The starting design is an antibody Fv modelled against an EF-hand domain-containing protein from Thermomonosporaceae, possibly just one domain of it.

Target sequence: MANVEDYRATFEMVDVDGDGYISAAELKNLMSALGQEITDSRAVEVIVEGDRSRDGKLSLEEFAQFVASYGI

Starting design: VH: EVQLVESGGDLVKPGGSLKLSCAASRFTFSSYFMSWVRQTPDKRLEWVATINRRGKYTYYPDSVKGRFTISRDNAKNTLYLQMSSLRSEDTAMYYCARLDLFLLDYWGQGTSVTVSS VL: DVVMTQTPLSLPVSLGDQASISCRSSQSKSQHIFRGPLHWYLQKPGQSPKVLMYKTSNRASGVSDRFSGSGSGTDFTLKISRVEAEDLGVYFCSQFVGYAVTFGAGTKLELK

Computed backbone of the complex, before any changes:
Amino acid sequence: MANVEDYRATFEMVDVDGDGYISAAELKNLMSALGQEITDSRAVEVIVEGDRSRDGKLSLEEFAQFVASYGI
Amino acid sequence: EVQLVESGGDLVKPGGSLKLSCAASRFTFSSYFMSWVRQTPDKRLEWVATINRRGKYTYYPDSVKGRFTISRDNAKNTLYLQMSSLRSEDTAMYYCARLDLFLLDYWGQGTSVTVSS
Amino acid sequence: DVVMTQTPLSLPVSLGDQASISCRSSQSKSQHIFRGPLHWYLQKPGQSPKVLMYKTSNRASGVSDRFSGSGSGTDFTLKISRVEAEDLGVYFCSQFVGYAVTFGAGTKLELK
Repeated sequence: MANVEDYRATFEMVDVDGDGYISAAELKNLMSALGQEITDSRAVEVIVEGDRSRDGKLSLEEFAQFVASYGI
Repeated sequence: EVQLVESGGDLVKPGGSLKLSCAASRFTFSSYFMSWVRQTPDKRLEWVATINRRGKYTYYPDSVKGRFTISRDNAKNTLYLQMSSLRSEDTAMYYCARLDLFLLDYWGQGTSVTVSS
Repeated sequence: DVVMTQTPLSLPVSLGDQASISCRSSQSKSQHIFRGPLHWYLQKPGQSPKVLMYKTSNRASGVSDRFSGSGSGTDFTLKISRVEAEDLGVYFCSQFVGYAVTFGAGTKLELK
């Protein structure tokens, strides 16, 4: 299980509007900053796969799990 | 263009306290994480503290945790570093820097802190 | 904890030489620690550090195309095709590891 505190700063930087969740657009911005451009549809796929609450966004825990599993 | 101006550096005795300020202008200060980075006399760079946009979350290395406090006043466009229990190894040039997605993209000119008996 | 190792620490050159600087980040003991992109900063004499290269290979605004950056994973290289006097100074690599910002010890590019 990923250590949430290792990802909080990154999560906060990506969550530009500060609503406590990561949107597909914000995820795309993160991937671009890491040099790994993804399509809009791929960003939506990642959100859908990680979004247990089905609100179209990732929480901090879901984000940490995604980043850890992606091997970044 | 982004402008960051540090102040408050001084000569302080070991065990003393000092508060640094960084005046920010020509960008929306509240939209950015901010960091303090110091350069020791041997010219090495060491990250000291980071604060999120709203000032709710702060981050420190073990070397300063519990002794240093980063804070911000977004109404005054000012970043602060409160230093206490100062040690000789805290002697450095202290830089204020803006953080944009893992990049310290703008740095101030620095303010010098010397901790000496 | 991740250590960034720069080599060489001192790089004496003649103007017009090609120069190459290496930055290597150590493996983290935790497999789940986030690593940000690798950046290069240049500190010219009497100045504060400034962004030189970001995300490995992108030049900051105003940086000459004599500079190129490459690398992936833990191994990164900055190259200068023809050193000019304005290039002298200390080069630092940097990377986020978790919430921490790490820096290499610096490489001083100086005249022979």

Every structure and binding verdict here comes from computation, not measurement. Residues are numbered sequentially along each chain, not by an antibody scheme.

The Fv sits on a largely helical surface. Heavy-chain Phe33, Arg53, Leu99, Leu101 and Phe102 join light-chain Phe96 around target Met13. Heavy-chain Asn52 and Tyr57 hydrogen-bond to target Glu12 and Arg8, respectively. Light-chain Phe34 lies against target Thr10, Leu34 and Ile72. Each round mutates the template, meaning the best design so far.

## Round 1

Problem: Is the heavy-chain Y57F + light-chain G36L variant predicted to bind worse than the template?

Solution: Yes, worse, so the template stays. Heavy-chain Tyr57 rests on target Arg8 and Glu12, while light-chain Gly36 grazes target Leu34. Phenylalanine lacks the hydroxyl for bonding to Arg8, and leucine may crowd its loop, but the variant has no reliable pose to confirm either explanation.

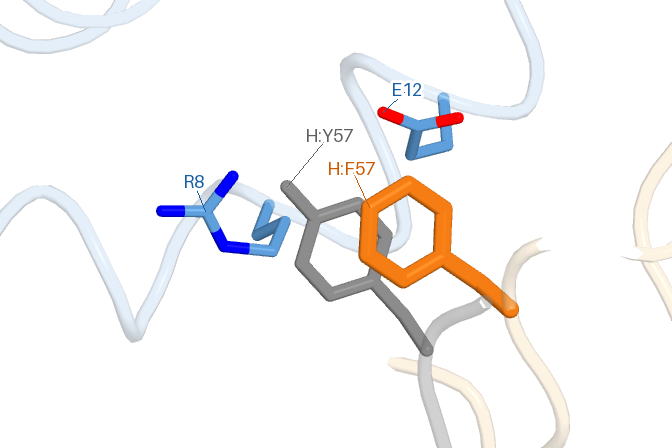
Heavy-chain Y57F appears with the old side chain gray, the new one orange, and target Arg8 and Glu12 blue. These views use one predicted model apiece and draw its polar contacts as dashes; the discussion ignores those that don't recur across predictions.

## Round 2

Problem: In which direction does light-chain K55I + G98L push predicted binding?

Solution: Upward, and both mutations enter the template. In CDR-L2, Ile55 gives up lysine's hydrogen bond to the target Ser32 backbone but still meets target Ala33. In CDR-L3, Leu98 reaches target Asp6 and Tyr7, where glycine makes no lasting contact. Both may help by burying more nonpolar surface.

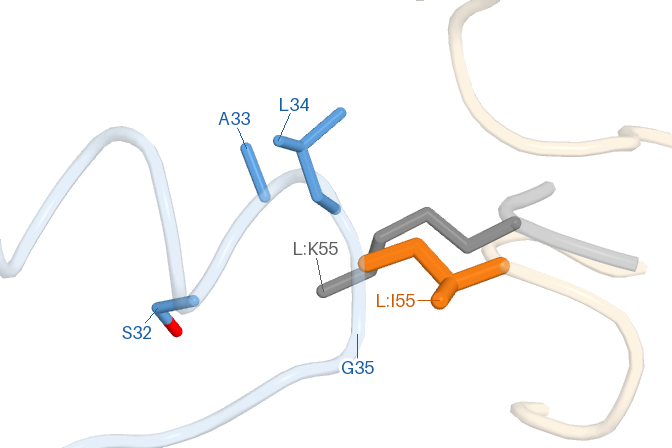
Light-chain K55I is shown beside target Ser32 through Gly35.

## Round 3

Problem: With light-chain S30H + H32A, would the modelled binder hold the target more firmly?

Solution: No, about as firmly, and the template is unchanged. Light-chain position 30 has no stable contact either way. Ala32 trades histidine's contacts with target Met1, Ala2 and Tyr7 for one with Ile72, suggesting that those earlier interactions are replaceable.

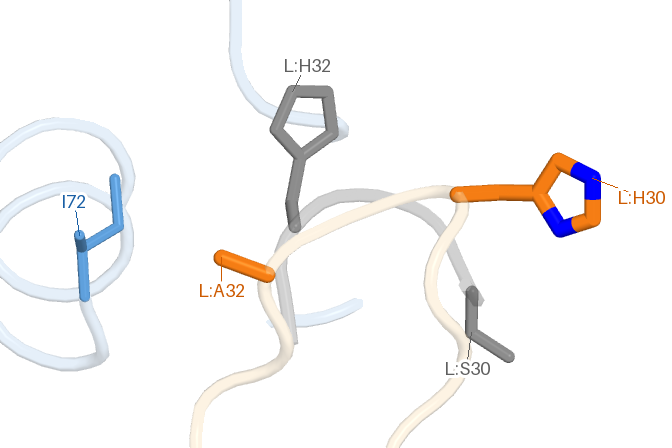
Light-chain S30H + H32A is shown with target Ile72, the old binder overlaid on the new pose.

## Round 4

Problem: Is heavy-chain R53V + Y59K expected to weaken binding?

Solution: Yes, greatly, so neither mutation is kept. In the template's CDR-H2, Arg53 hydrogen-bonds to the backbone of target Glu12 and Met13, and Tyr59 covers target Ala9. Valine's side chain cannot make those bonds, and lysine may be repelled by target Arg8. Without a dependable pose, both explanations remain inferences.

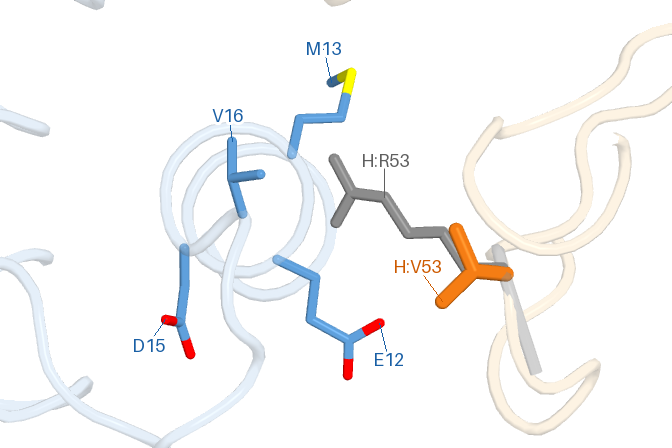
Heavy-chain R53V is overlaid on the earlier pose near target Glu12, Met13, Asp15 and Val16.

## Round 5

Problem: Which way does heavy-chain Y59F + light-chain L98R move computed binding?

Solution: It stays about level, and the template stands. Heavy-chain Phe59 keeps target Ala9 and adds Arg8, so a ring without the hydroxyl seems adequate here. Light-chain Arg98 loses target Tyr7 but retains Asp6, whose opposite charge may compensate. Heavy-chain Leu101 also leaves target Val14.

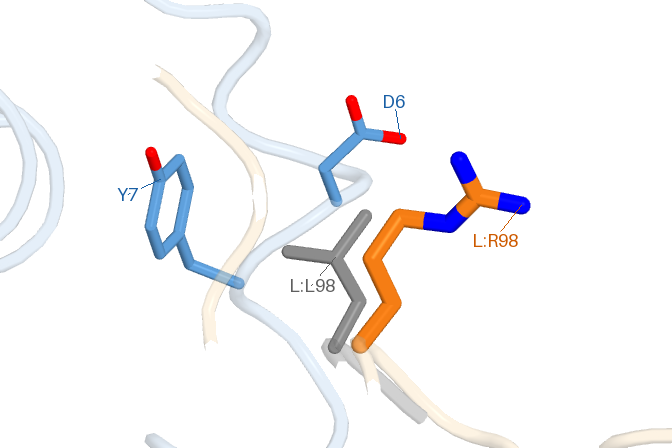
Light-chain L98R is drawn with target Asp6 and Tyr7.

## Round 6

Problem: Would light-chain F34N + R35W give a firmer predicted hold?

Solution: No, much the same, so it is not adopted. Asn34 loses phenylalanine's packing against target Tyr7, Thr10, Leu34 and Val67. However, Trp35 settles onto target Leu34, Val67 and Ile72, a patch that arginine only skims, and light-chain Pro37 closes on Leu34. One CDR-L1 aromatic apparently substitutes for another.

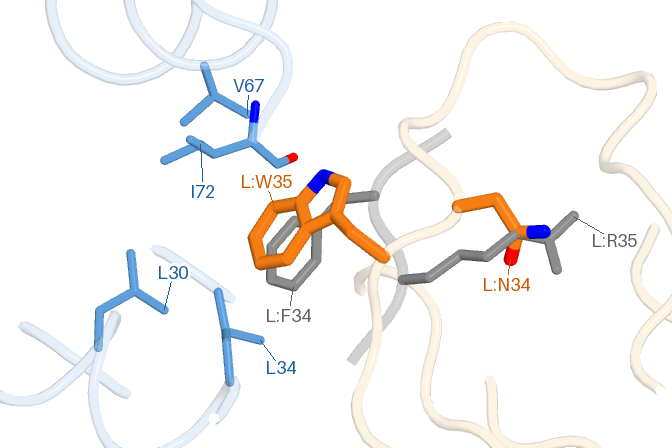
Light-chain F34N + R35W appears with target Leu30, Leu34, Val67 and Ile72, the old binder overlaid on the new pose.

## Round 7

Problem: Is the light-chain P37A + T56I variant predicted to bind worse than the template?

Solution: No, far better, and it becomes the template. Neither site does much directly: Ala37 brushes target Leu34, much as proline does, and position 56 still has no steady contact. Instead, light-chain Ile33 gains packing against target Met31 and Leu34, plus a backbone hydrogen bond to Gln36. Removing the rigid proline may let CDR-L1 settle differently, though the mutations are not tested separately.

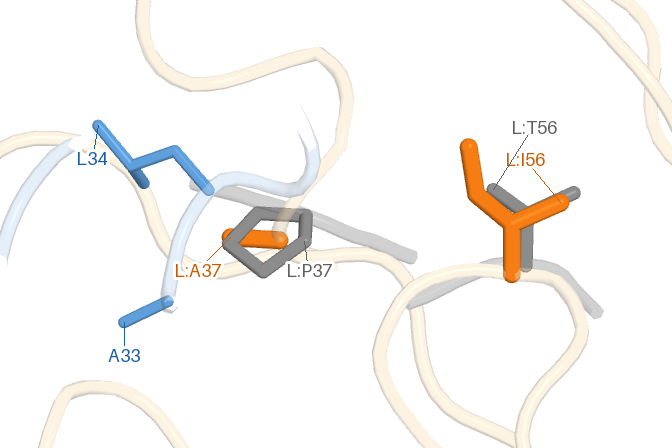
Light-chain P37A + T56I is shown with target Ala33 and Leu34.

## Round 8

Problem: In which direction does heavy-chain R53K + light-chain I33F push modelled binding?

Solution: Sharply downward, so the template stays. Heavy-chain Lys53 bonds to the backbone of target Glu12 but no longer Met13. Light-chain Ile33 nestles among target Met31, Leu34, Phe66, Val67 and Tyr70, whereas phenylalanine meets only Gly71. The ring probably fits this hydrophobic patch poorly, although either mutation could contribute.

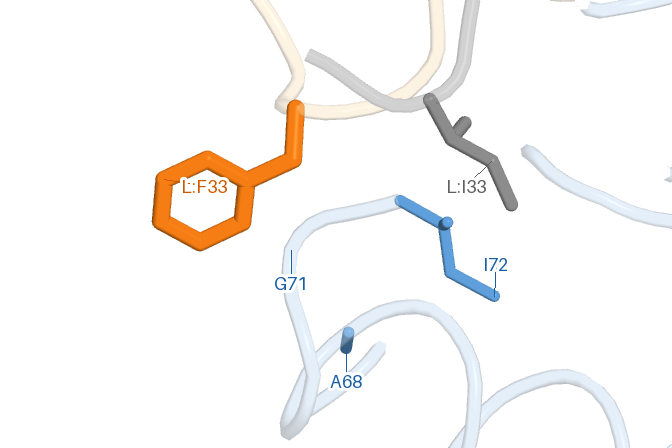
Light-chain I33F appears with target Ala68, Gly71 and Ile72, the old binder overlaid on the new pose.

## Round 9

Problem: With heavy-chain Y59S + L99I, would the binder be expected to grip more firmly?

Solution: No, far less firmly, and both are dropped. Ile99 in CDR-H3 still touches target Met13, but Ser59 loses tyrosine's packing and its hydrogen bond to the target Ala9 backbone. Light-chain Tyr99 shifts from target Asp6 to Ala9. Serine looks too short, though isoleucine's different branching may also matter.

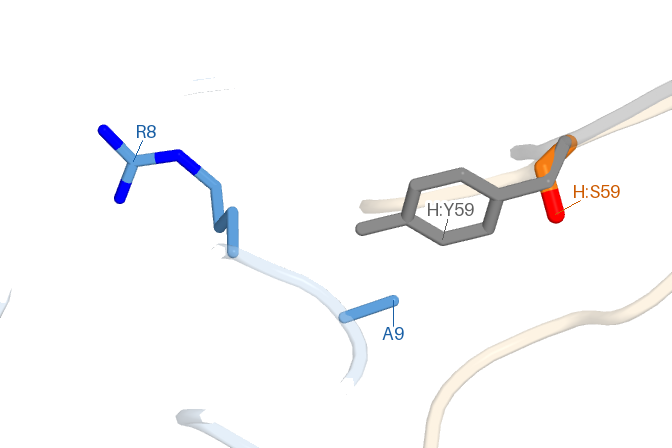
Heavy-chain Y59S is drawn beside target Arg8 and Ala9.

## Round 10

Problem: Does light-chain H32K + L98N bind worse than the template in the prediction?

Solution: Yes, far worse, and it is set aside. The template's His32 only skirts target Gln36, Tyr70 and Gly71, while its Leu98 lies on target Tyr7 and bonds through its backbone to Thr10. Small, polar asparagine may cover Tyr7 poorly, but no trustworthy pose emerges to explain the drop.

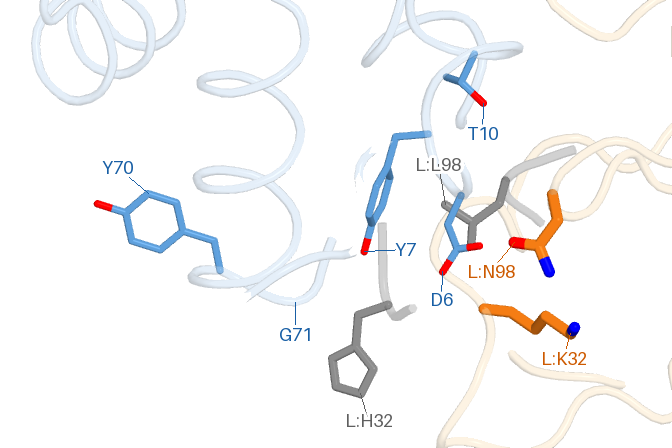
Light-chain H32K + L98N is shown with target Asp6, Tyr7, Thr10, Tyr70 and Gly71.

## Round 11

Problem: Where does heavy-chain F33L + light-chain F34S send predicted binding?

Solution: Steeply downward, leaving the template unchanged. Heavy-chain Phe33 spans target Ala9, Glu12 and Met13, and light-chain Phe34 covers target Thr10, Leu34 and Val67. The variant cannot be placed with confidence. Losing both rings probably strips away too much packing, with no new tryptophan to compensate as in round 6.

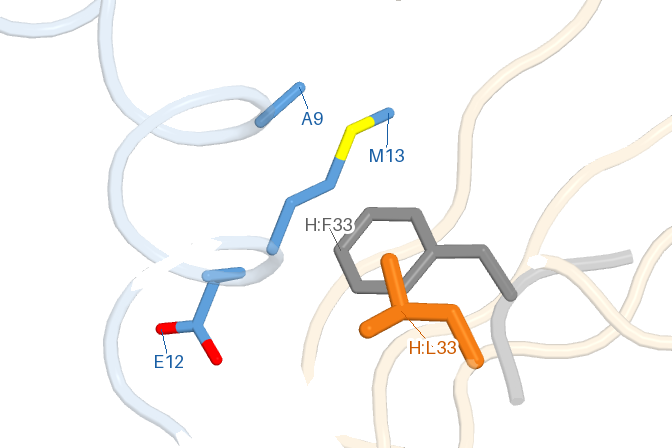
Heavy-chain F33L appears beside target Ala9, Glu12 and Met13.

## Round 12

Problem: Would light-chain I55K + Y99Q tighten the computed hold?

Solution: No, it loosens it, so neither is kept. Lys55 regains its bond to the target Ser32 backbone, and heavy-chain Tyr57 regains its bond to target Arg8. Gln99, however, only grazes target Asp6 and Ala9, where tyrosine packs against Asp6. As in round 2, packing seems to outweigh extra hydrogen bonds.

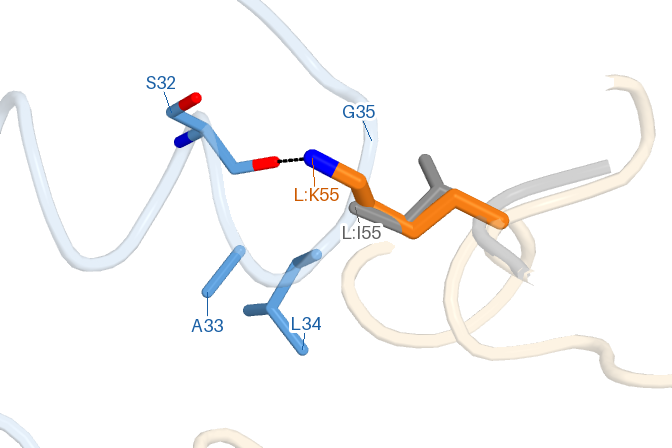
Light-chain I55K is drawn with target Ser32 through Gly35.

## Round 13

Problem: Is heavy-chain Y57P + Y59F a worse predicted binder than the template?

Solution: Yes, much worse, and the template remains. Tyr57 normally leans on target Arg8 and Glu12, and Tyr59 now hydrogen-bonds to target Ala9. No reliable pose emerges. Proline removes a ring and may distort CDR-H2. Y59F could also cost something, since its apparent tolerance in round 5 predates that bond.

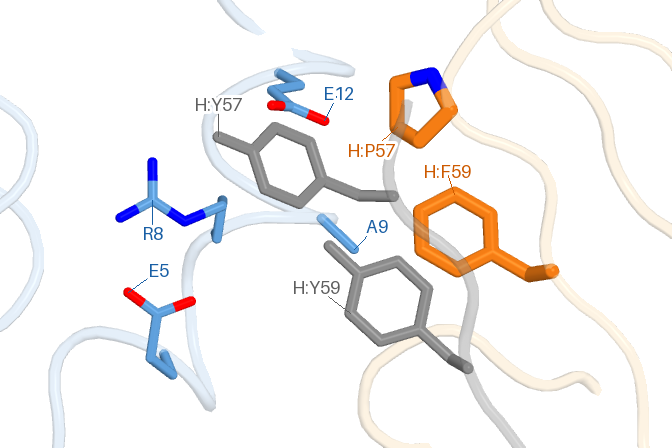
Heavy-chain Y57P + Y59F is shown with target Glu5, Arg8, Ala9 and Glu12.

## Round 14

Problem: Which way does heavy-chain Y57G + light-chain I33P move modelled binding?

Solution: Far downward, and both are discarded. Heavy-chain Gly57 loses target Arg8 and Glu12. Light-chain Pro33, which has no backbone NH to donate, loses the target Gln36 bond and the hydrophobic patch, merely brushing Tyr7 and Ile72. The whole pose shifts, and heavy-chain Phe33 and Tyr59 lose interactions with target Ala9, suggesting that the damage spreads.

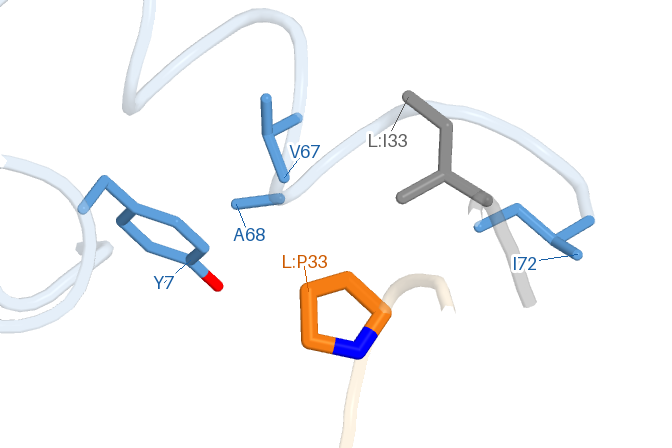
Light-chain I33P appears with target Tyr7, Val67, Ala68 and Ile72, the old binder overlaid on the new pose.

## Round 15

Problem: With heavy-chain F102L + light-chain L98P, would the predicted grip be firmer?

Solution: No, far weaker, so the template holds. Heavy-chain Phe102 bridges two target helices, touching Thr10 and Met13 on one and Leu30, Ala33 and Leu34 on the other. Leucine may underfill that space, while proline may disrupt light-chain Leu98's backbone bond to target Thr10. The variant's placement is too uncertain to tell.

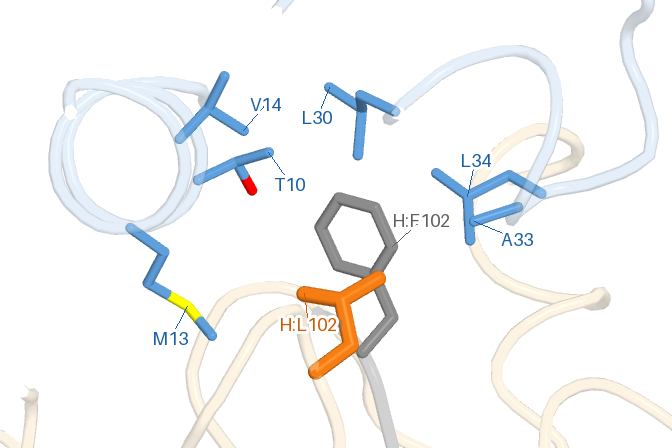
Heavy-chain F102L is drawn among target Thr10, Met13, Val14, Leu30, Ala33 and Leu34.

## Round 16

Problem: Is light-chain A37P + Y99E expected to bind worse than the template?

Solution: Yes, far worse, and neither mutation carries forward. Pro37 presses on target Leu34, but light-chain Ile33 loses target Met31, and heavy-chain Phe33 and Tyr59 lose interactions with target Ala9. Glu99 leaves target Asp6, plausibly through charge repulsion. Restoring proline may also partly undo the rearrangement of round 7.

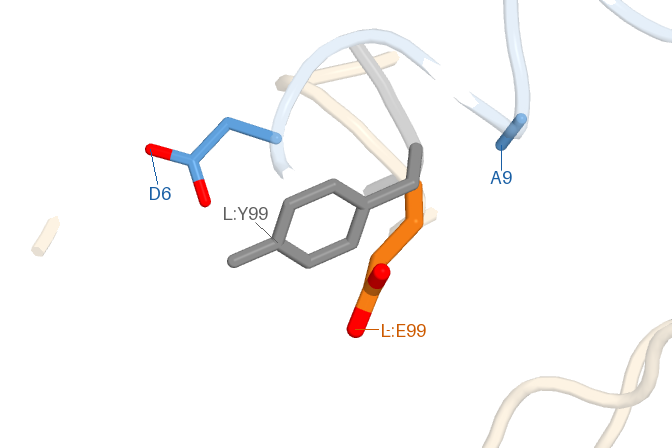
Light-chain Y99E is shown beside target Asp6 and Ala9.

## What the target wants

The best design is the round 7 template, carrying light-chain P37A + K55I + T56I + G98L. It is predicted to bind far better than the start, with moderate confidence in its modelled interface.

Final design: VH: EVQLVESGGDLVKPGGSLKLSCAASRFTFSSYFMSWVRQTPDKRLEWVATINRRGKYTYYPDSVKGRFTISRDNAKNTLYLQMSSLRSEDTAMYYCARLDLFLLDYWGQGTSVTVSS VL: DVVMTQTPLSLPVSLGDQASISCRSSQSKSQHIFRGALHWYLQKPGQSPKVLMYIISNRASGVSDRFSGSGSGTDFTLKISRVEAEDLGVYFCSQFVLYAVTFGAGTKLELK

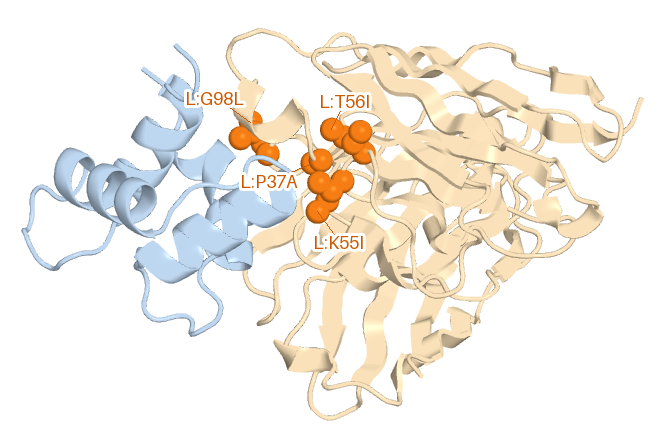
The final complex shows the target in pale blue and the binder in pale orange, with mutated side chains as orange spheres.

The predictions favor hydrophobic cover around target Met13, with aromatic heavy-chain Phe33 and Phe102 supported by heavy-chain Leu99 and Leu101 and light-chain Phe96. Along target Arg8 to Met13, they favor keeping rings at heavy-chain positions 57 and 59 and hydrogen bonds from heavy-chain Asn52 and Arg53.

On the light chain, they favor branched, aliphatic Ile33 against the target's Met31, Leu34 and Val67 patch, with an aromatic nearby. Small Ala37 paired with Ile56 does well, as does nonpolar Ile55 paired with Leu98, while Tyr99 covers target Asp6.

They disfavor shrinking interface rings without replacement, placing proline in contact loops, enlarging light-chain Ile33 to phenylalanine, and setting an acid beside target Asp6. Because every mutation is tested in a pair, these single-position preferences remain inferences.